# Fitting a minibinder to a phosphopantetheinyl transferase

How can one small protein suit a surface that is both oily and charged? This site on a phosphopantetheinyl transferase from Neorhizobium mixes aromatic side chains with acidic and basic ones and glycine-containing loops. A partner has to cover the greasy parts without stranding polar groups away from water.

The target sequence: MTYAVEKTGLDVPRDWVIAATVSAARAAFSGLQALSDVEIAQGARFLRSEDGERYRAAHLLKRHLLGATTGERPQELQFDREVNGKPVLRGITPLDFNLSHSDDWVIAGVSLTGRIGVDVEAERPEPFWREIAGSFLTPAELVAARDSDFLKFWTAKEAGLKAHGAGFAIMPNGVTVAEDGDGFAMQVESMVLRCSWQGLDETHMLAVATTGDMPEIAICRNAAELTAALERISVPVSAAASG

The starting binder, 75 residues long: MLTPEEVKRELIEIVQDVLDRNGSDLSDEEIEAIISQMLPPYQAMFLRNIKRLMKAGMSEDALHEFMAMMLRKYY

Predicted starting complex, target first:
């Protein structure tokens, strides 16, 4: 049976970002043990329980998003790293994914159409961003940008560098972010990326950078919203003849 | 004026010290490994930013947050 589709055709997003609160993820994935032994061990290393909970929430979100996207069971997914450390899904291509987390937010993005990077950060008290702005803004951006834009520039550059996979090989103040329609464009070496921002709450900004289609962003503050988002992401079964 | 090797060493020591006092999920070995992946100009930038935040009177919590931001990129 086909999931009911009234008037819309085949324009189903193939690229997704889920931004979930830790509490939403904990509730949605309660009773589901999808973490690997390595992830369980790493999560147990945190001294404070809230840090361990965020770690487990982020990696459960990762595994459930990728499971929904690929049709694989979340617990069976395996990962490798690119030369500069970016995690990649073993043996399943084309597919890129990326994680970020800050405070009570965990973010996972997936792309079937290109490279993807995500970054979430909070506003910080003055003069935090101003003091470090020269390390992530180009000289032209330092002249033009308002202090209120620093968090946007930081998150966009981090998301773009994570989409590229350069790690620490490329200085962010050598990469320009320029207006492109309602968002921003960015070039890292030969890779052209589009950037988009999404405020998550009063203090948190999410940036998404991609070489493919801009993903749909789902913001999930409770288990029902997260479960619904994952159901939308799952590949629907076509109208199948039973038997 | 510090050599690239001295910059790297000072950076590792400061980051390990602050994160140890504030309860990091990273071991001293993991911190060193992450910082060692950085090219020397990146390491120098990281150290300069730490010193700028300190000179500006930012709290140890702010320094810890900045260090966490810089290190989170790889997990």
């Amino acid at each position: 049976m086909t999931y009911a589709v009234e008037k819309t055709g085949l324009d189903v997003p193939r690229d997704w970002v889920i931004a979930a609160t830790v509490s939403a993820a904990r509730a949605a994935f309660s009773g589901l043990q999808a973490l690997s032994d390595v992830e369980i061990a790493q999560g147990a290393r945190f001294l404070r329980s809230e840090d361990g909970e965020r770690y487990r929430a982020a990696h459960l979100l990762k595994r459930h998003l990728l499971g929904a996207t690929t049709g694989e069971r979340p617990q069976e997914l395996q990962f490798d790293r690119e030369v500069n450390g970016k995690p990649v899904l073993r043996g399943i291509t084309p597919l890129d994914f990326n994680l970020s987390h800050s405070d009570d937010w965990v973010i996972a993005g997936v792309s079937l159409t290109g490279r993807i990077g995500v970054d979430v950060e909070a506003e910080r008290p003055e003069p935090f961003w101003r003091e470090i702005a020269g390390s992530f803004l180009t000289p032209a951006e330092l002249v033009a940008a308002r202090d209120s834009d620093f968090l946007k520039f930081w998150t966009a550059k981090e998301a773009g560098l994570k989409a590229h996979g350069a790690g620490f090989a490329i200085m962010p103040n050598g990469v320009t972010v320029a207006e492109d329609g309602d968002g921003f464009a960015m070039q890292v070496e030969s890779m052209v990326l589009r950037c988009s921002w999404q405020g998550l709450d009063e203090t948190h900004m999410l940036a998404v950078a991609t070489t493919g289609d801009m993903p749909e962003i789902a913001i999930c503050r409770n288990a029902a919203e997260l479960t619904a988002a994952l159901e939308r992401i799952s590949v629907p079964v076509s109208a199948a003849a039973s038997g | 004026m510090l050599t690239p090797e001295e910059v790297k060493r000072e950076l590792i020591e400061i980051v390990q010290d602050v994160l140890d006092r504030n309860g990091s999920d990273l071991s001293d070995e993991e911190i060193e490994a992450i910082i060692s992946q950085m090219l020397p100009p990146y390491q120098a930038m990281f150290l300069r930013n730490i010193k700028r935040l300190m000179k500006a009177g930012m709290s140890e919590d702010a320094l810890h947050e900045f260090m966490a931001m810089m290190l989170r990129k790889y997990y």

All structures and outcomes here were computed, and none was measured in an experiment. Each design added mutations to the best binder so far, called the reference, and was compared with it. Mutations always refer to the binder.

## 1. E30V+P41K

E30, in the binder's second helix, formed a salt bridge with the target's R45, while P41, in the third, grazed the target's M171. The modelled interaction became much weaker. V30 only brushed that arginine, K41 found no stable partner, and the binder shifted. Losing the charge pair was a plausible cause, though replacing a proline could also have disturbed the helix.

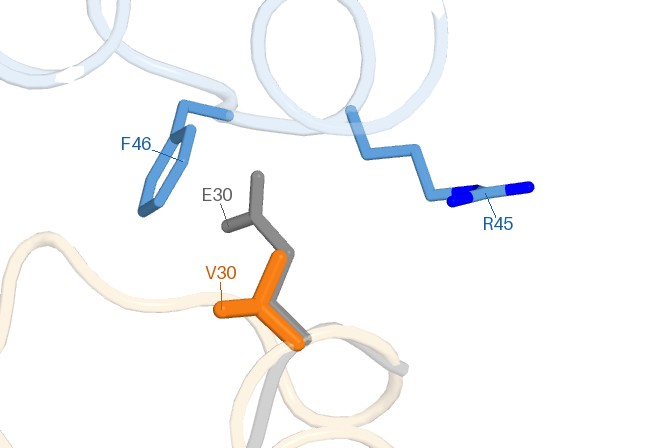
E30V near the target's R45 and F46, with the old binder laid onto the new pose; the old side chain is gray, the new one orange and target residues blue. Each close-up shows one of several predicted models, with close polar atoms joined by dashes; the text counts only contacts that most of the models share.

## 2. D25N+K73Y

Binder loop residue D25 rested on the target's F46. Near the binder's tail, K73 paired with the target's E158 and lay against its G167 and F168. Predicted affinity held about level, and the starting binder remained the reference. N25 reached more of the target, while Y73 gave up the salt bridge and settled on target residues G85 to P87, K162 and G165. The new contacts may have offset the lost ones.

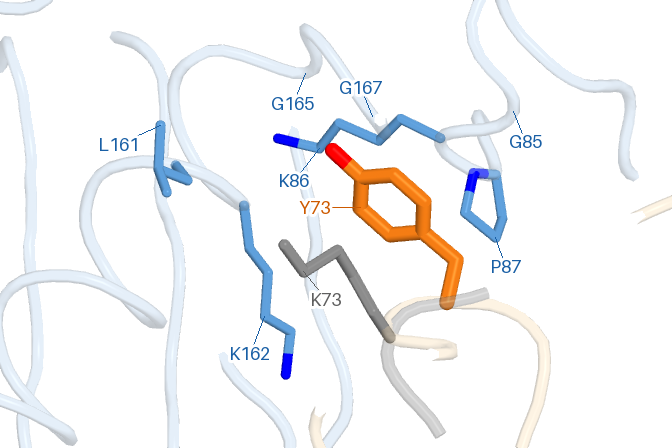
K73Y with the target's G85, K86, P87, K162 and G165.

## 3. L39I+H64Y+K73F

Binder loop residue L39 touched the target's A169, H64 in the fourth helix had no regular partner, and K73 held its salt bridge. Predicted affinity decreased. I39 made only glancing contact, and neither Y64 nor F73 engaged the target steadily. Unlike the tyrosine before it, F73 apparently offered nothing in exchange for the lysine's contacts.

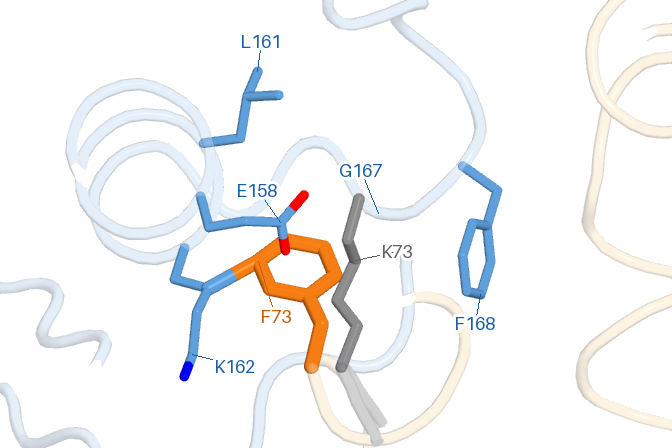
K73F beside the target's E158, K162, G167 and F168.

## 4. Y42L+K73V

From the binder's third helix, Y42 spread across the target's F168, I170, M171 and P172, and K73 met the same loop at G167 and F168. This pair weakened the modelled interaction sharply. L42 kept only the target's F168 and M171, and V73 stayed on the loop without a salt bridge. The binder's R52 also lost its bridge to the target's E131. Reduced coverage and lost charge pairs probably both mattered.

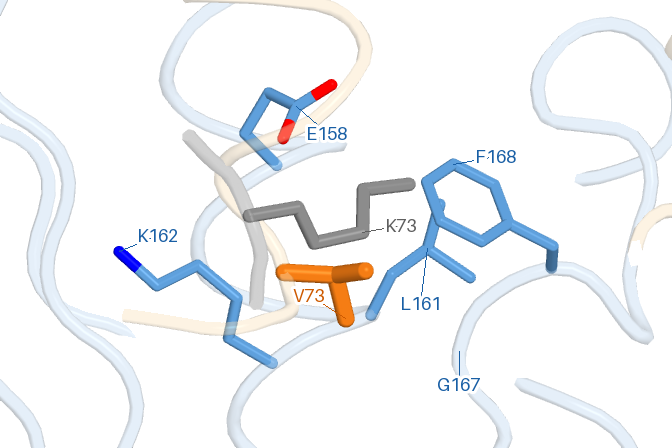
K73V with the target's E158, G167 and F168.

## 5. D25F+L53Y

D25 sat on the target's F46, and L53, in the third helix, nestled among the target's F128, E131 and I132. The result was a large decrease in predicted affinity. F25 hardly engaged the target. Y53 kept the target's I132 and hydrogen-bonded to the backbone of its S135, but left F128 and E131. Tyrosine may have been too long for the space leucine filled.

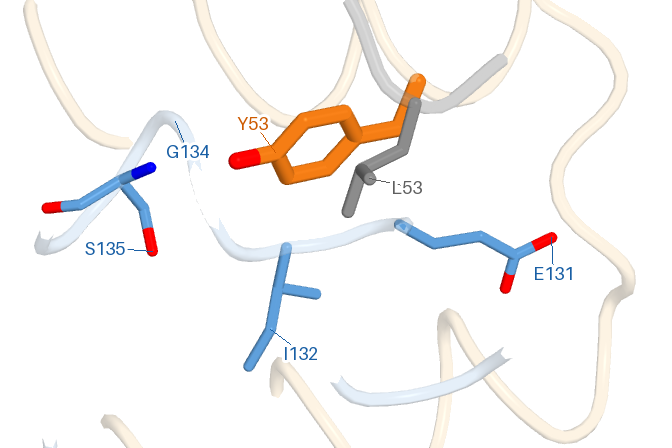
L53Y near the target's E131, I132 and S135, with the old binder laid onto the new pose.

## 6. D25N+L39V+Y74S

D25 and L39 touched the target's F46 and A169, respectively. In the binder's tail, Y74 lay on the target's G85 and G167 and made a backbone hydrogen bond to its R81. The modelled interaction was essentially unchanged, so the reference stayed. N25 and V39 kept their partners, and S74 kept the hydrogen bond while losing the packing. This suggested that the tyrosine ring had contributed little.

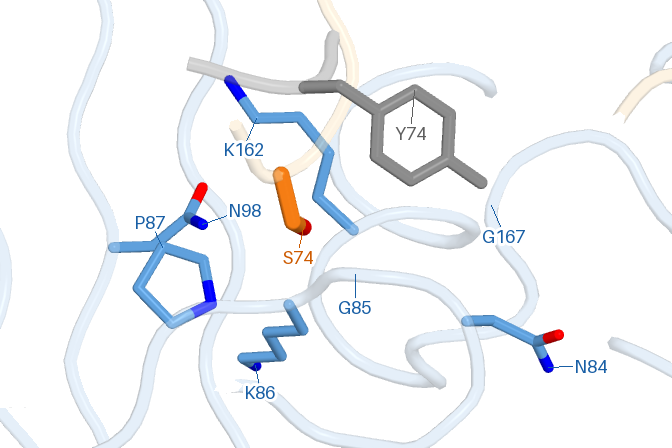
Y74S with the target's G85, K86, P87 and G167.

## 7. M70I+Y74W+Y75Q

M70, in the fourth helix, skimmed the target's W154 and F168. Y74 lay on the target's G85 and G167, and the terminal Y75 grazed its R81. Predicted affinity increased, and this design became the reference.

W74 covered target residues G85, K86, P87, K162, G165 and G167 and hydrogen-bonded to the backbone of N84. Q75 made backbone hydrogen bonds to the target's H59 and H101, while I70 remained peripheral. Glycines leave backbone exposed, which could suit a broad, flat indole with a hydrogen-bond donor. Still, the gain belonged to the three mutations together.

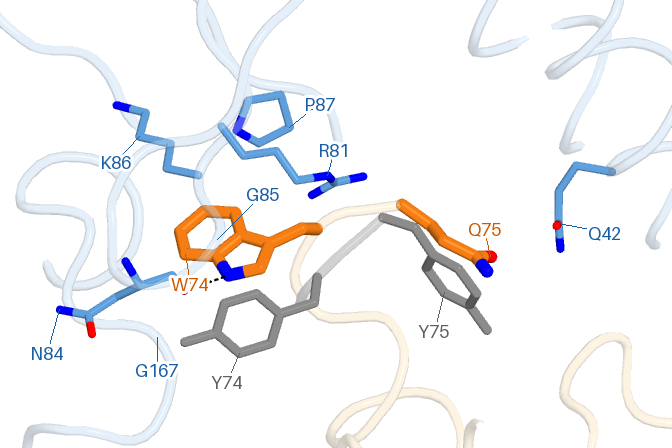
Y74W+Y75Q with the target's R81, N84, G85, K86, P87 and G167.

## 8. S24I+E65H

Binder loop residue S24 brushed the target's R45. E65, in the fourth helix, formed a salt bridge with the target's R124, though it also sat near the like-charged D103. The modelled interaction weakened drastically, and the binder could not be placed reliably. Losing the salt bridge may have contributed, but there were no trustworthy new contacts to interpret.

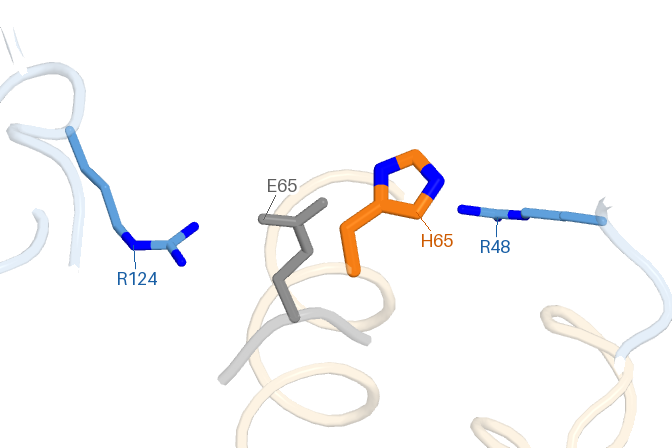
E65H near the target's R48 and R124, with the variant laid onto the earlier design's pose.

## 9. D25Q+W74R

In this reference, D25 hydrogen-bonded to the target's Q42 and R45, and W74 covered the patch around the target's G85. Predicted affinity fell. Q25 kept the bond to R45 but lost Q42. R74 left the patch for the target's F168, and the binder's Q75 lost its hydrogen bonds. A flexible cation seemed a poor substitute for indole beside the target's K86 and K162.

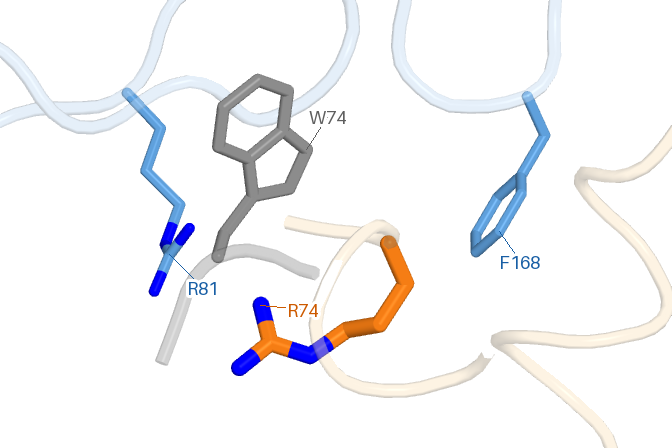
W74R with the target's R81 and F168, with the old binder laid onto the new pose.

## 10. M38V+E65Q+I70V

Binder loop residue M38 leaned on the target's F168, E65 paired with its R124, and I70 skimmed its W154 and F168. A steep drop in predicted affinity followed. Both valines touched the target's F168, but Q65 had no lasting partner. The binder shifted, and W74 lost part of its patch. Glutamine resembles glutamate without the charge, so the salt bridge was again a suspect, although the valines could have shared the blame.

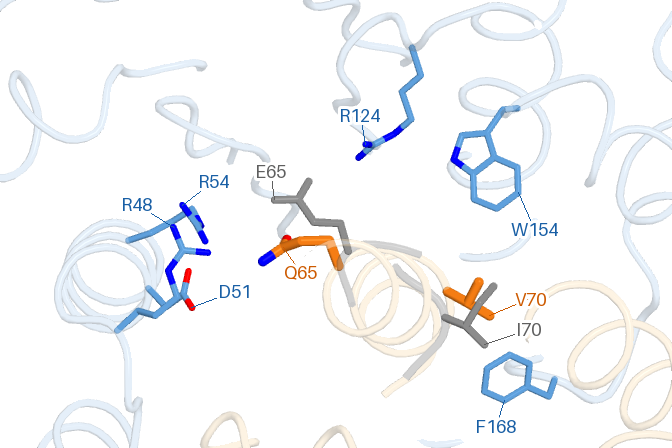
E65Q+I70V with the target's R124, W154 and F168.

## 11. E30I+R72N+W74A

E30 paired with the target's R45, R72 in the fourth helix now only grazed the target's F46, and W74 filled its patch. The modelled interaction got far weaker. I30 scarcely reached the arginine, N72 made no persistent contact, and A74 touched only the target's F168. Removing a salt bridge and a broad ring together probably loosened separate parts of the interface.

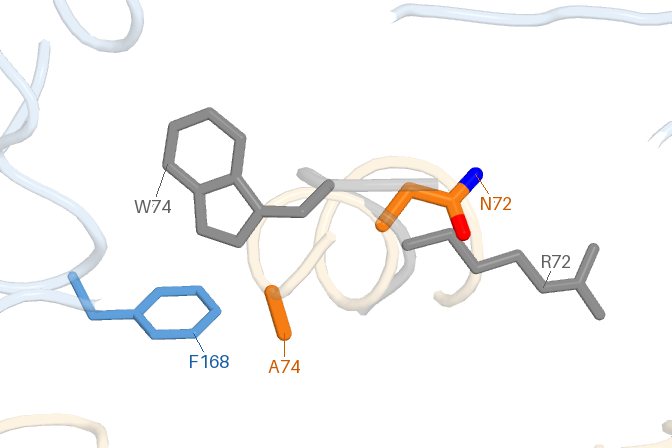
W74A+R72N with the target's F168, with the old binder laid onto the new pose.

## 12. L39I+N49D

L39 touched the target's A169. N49, in the third helix, rested on the target's I132 and hydrogen-bonded to its S135. The modelled interaction got stronger, making this the new reference.

I39 contacted the target's A169 and M171 and formed a backbone-to-backbone hydrogen bond with its F168. D49 kept the same partners as asparagine, and a carboxylate may accept serine's hydrogen bond more strongly. The branched isoleucine may have helped align the loops, but it had made no such bond in design 3, so its effect probably depended on context.

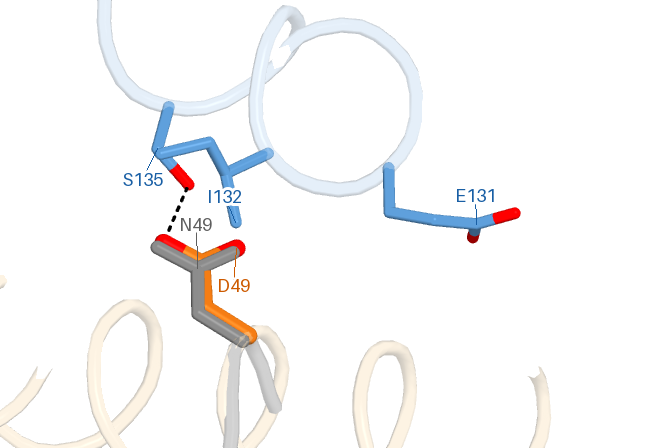
N49D with the target's E131, I132 and S135.

## 13. D25L+A56P+K73S

D25 hydrogen-bonded to the target's Q42 and R45, A56 in the third helix touched its E131, and K73 paired with its E158. Predicted affinity decreased greatly. L25 kept only packing on the target's F46, P56 lost contact, and S73 was barely within reach of E158. The binder's W74 also slipped from part of its patch. Lost polar contacts, and perhaps a helix distorted by proline, could explain the fall.

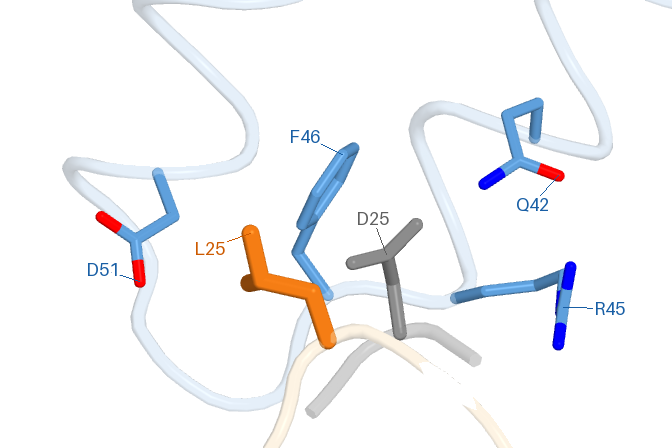
D25L with the target's Q42, R45, F46 and D51.

## 14. Y42K+M45L+D49A

All three positions lay in the binder's third helix. Y42 touched the target's F168 and M171, M45 its S135, M171 and P172, and D49 its I132 and S135. Together, the mutations made the modelled interaction weaker. K42 hydrogen-bonded to the backbone of the target's I170 but left F168. L45 kept only M171, and A49 only I132. The new bond apparently could not repay the lost packing and the lost bond to serine.

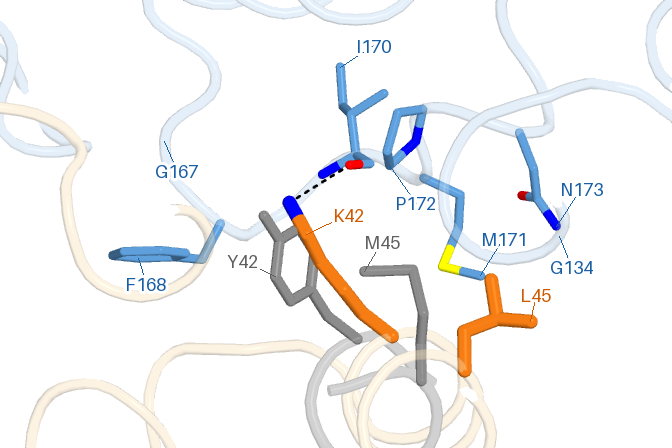
Y42K+M45L with the target's F168, I170, M171 and P172.

## 15. S27D+F66L

Binder loop residue S27 brushed the target's R45, and F66, in the fourth helix, lay on the target's F128 and I132. Predicted affinity hardly moved, and the reference was retained. D27 gained a salt bridge to the arginine, while the smaller L66 kept F128 but lost I132. The two effects may have cancelled, or both may have been minor.

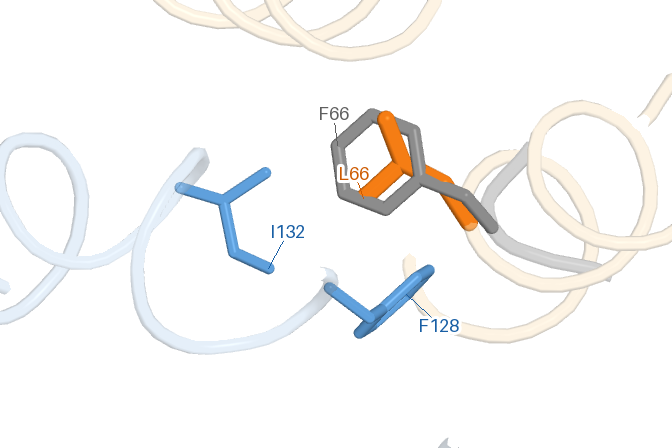
F66L with the target's F128 and I132.

## 16. I70W+K73W

I70 now rested on the target's W154, and K73 still paired with its E158. With two more tryptophans, predicted affinity went down. W70 stayed on W154, while W73 hydrogen-bonded to E158 and touched the target's L161, K162 and G167. These contacts did not explain the decline, though crowding beside the binder's W74 was possible.

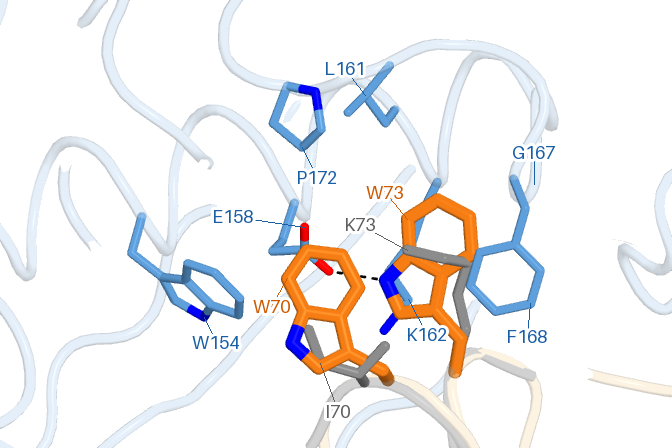
I70W+K73W with the target's W154, E158, L161, K162 and G167.

## 17. D61N+K73Q

D61, in the fourth helix, grazed the target's R48, and K73 bridged to the target's E158 while lying on its G167 and F168. The modelled interaction stayed about as strong, so neither mutation was adopted. N61 remained marginal, and Q73 kept the packing without the salt bridge. As in design 2, that charge pair appeared dispensable.

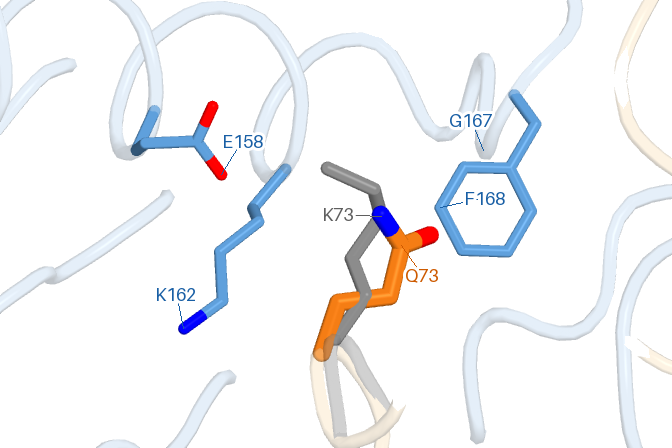
K73Q with the target's E158, K162, G167 and F168.

## The best design and its lessons

Design 12 was the best overall, carrying L39I+N49D+M70I+Y74W+Y75Q. Its predicted affinity was far higher than the starting binder's, and its interface was modelled with confidence.

Its sequence: MLTPEEVKRELIEIVQDVLDRNGSDLSDEEIEAIISQMIPPYQAMFLRDIKRLMKAGMSEDALHEFMAMILRKWQ

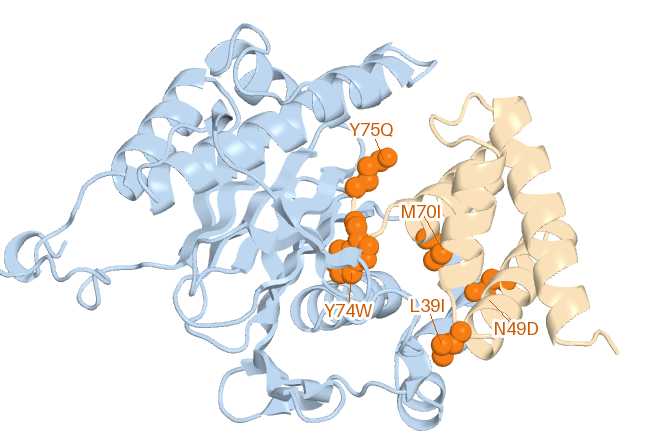
The final complex, with the target pale blue, the binder pale orange and side chains that differ from the start as orange spheres.

The predictions favored hydrophobic coverage of two target regions. The binder's I34, M38, I39, Y42 and M45 covered the loop around the target's F168 and M171. Its L53, M58, F66, M69 and I70 covered the surface formed by the target's F128, I132 and W154. At binder position 74, the preferred side chain was tryptophan, lying across the target's glycine-rich patch with Q75 alongside.

Among polar contacts, the predictions favored glutamates at binder positions 30 and 65, facing the target's R45 and R124, and a hydrogen-bond acceptor at 49 for its S135. The binder's R52 paired with the target's E131. Binder position 25 did best with aspartate or asparagine, and position 73 accepted lysine, glutamine or, in the starting background, tyrosine.

Since every design combined mutations, these preferences remain inferences. The predictions argued against removing either glutamate, replacing Y42 or W74, putting a hydrophobic residue at 25, or adding bulk at 53 or at 70 and 73 together.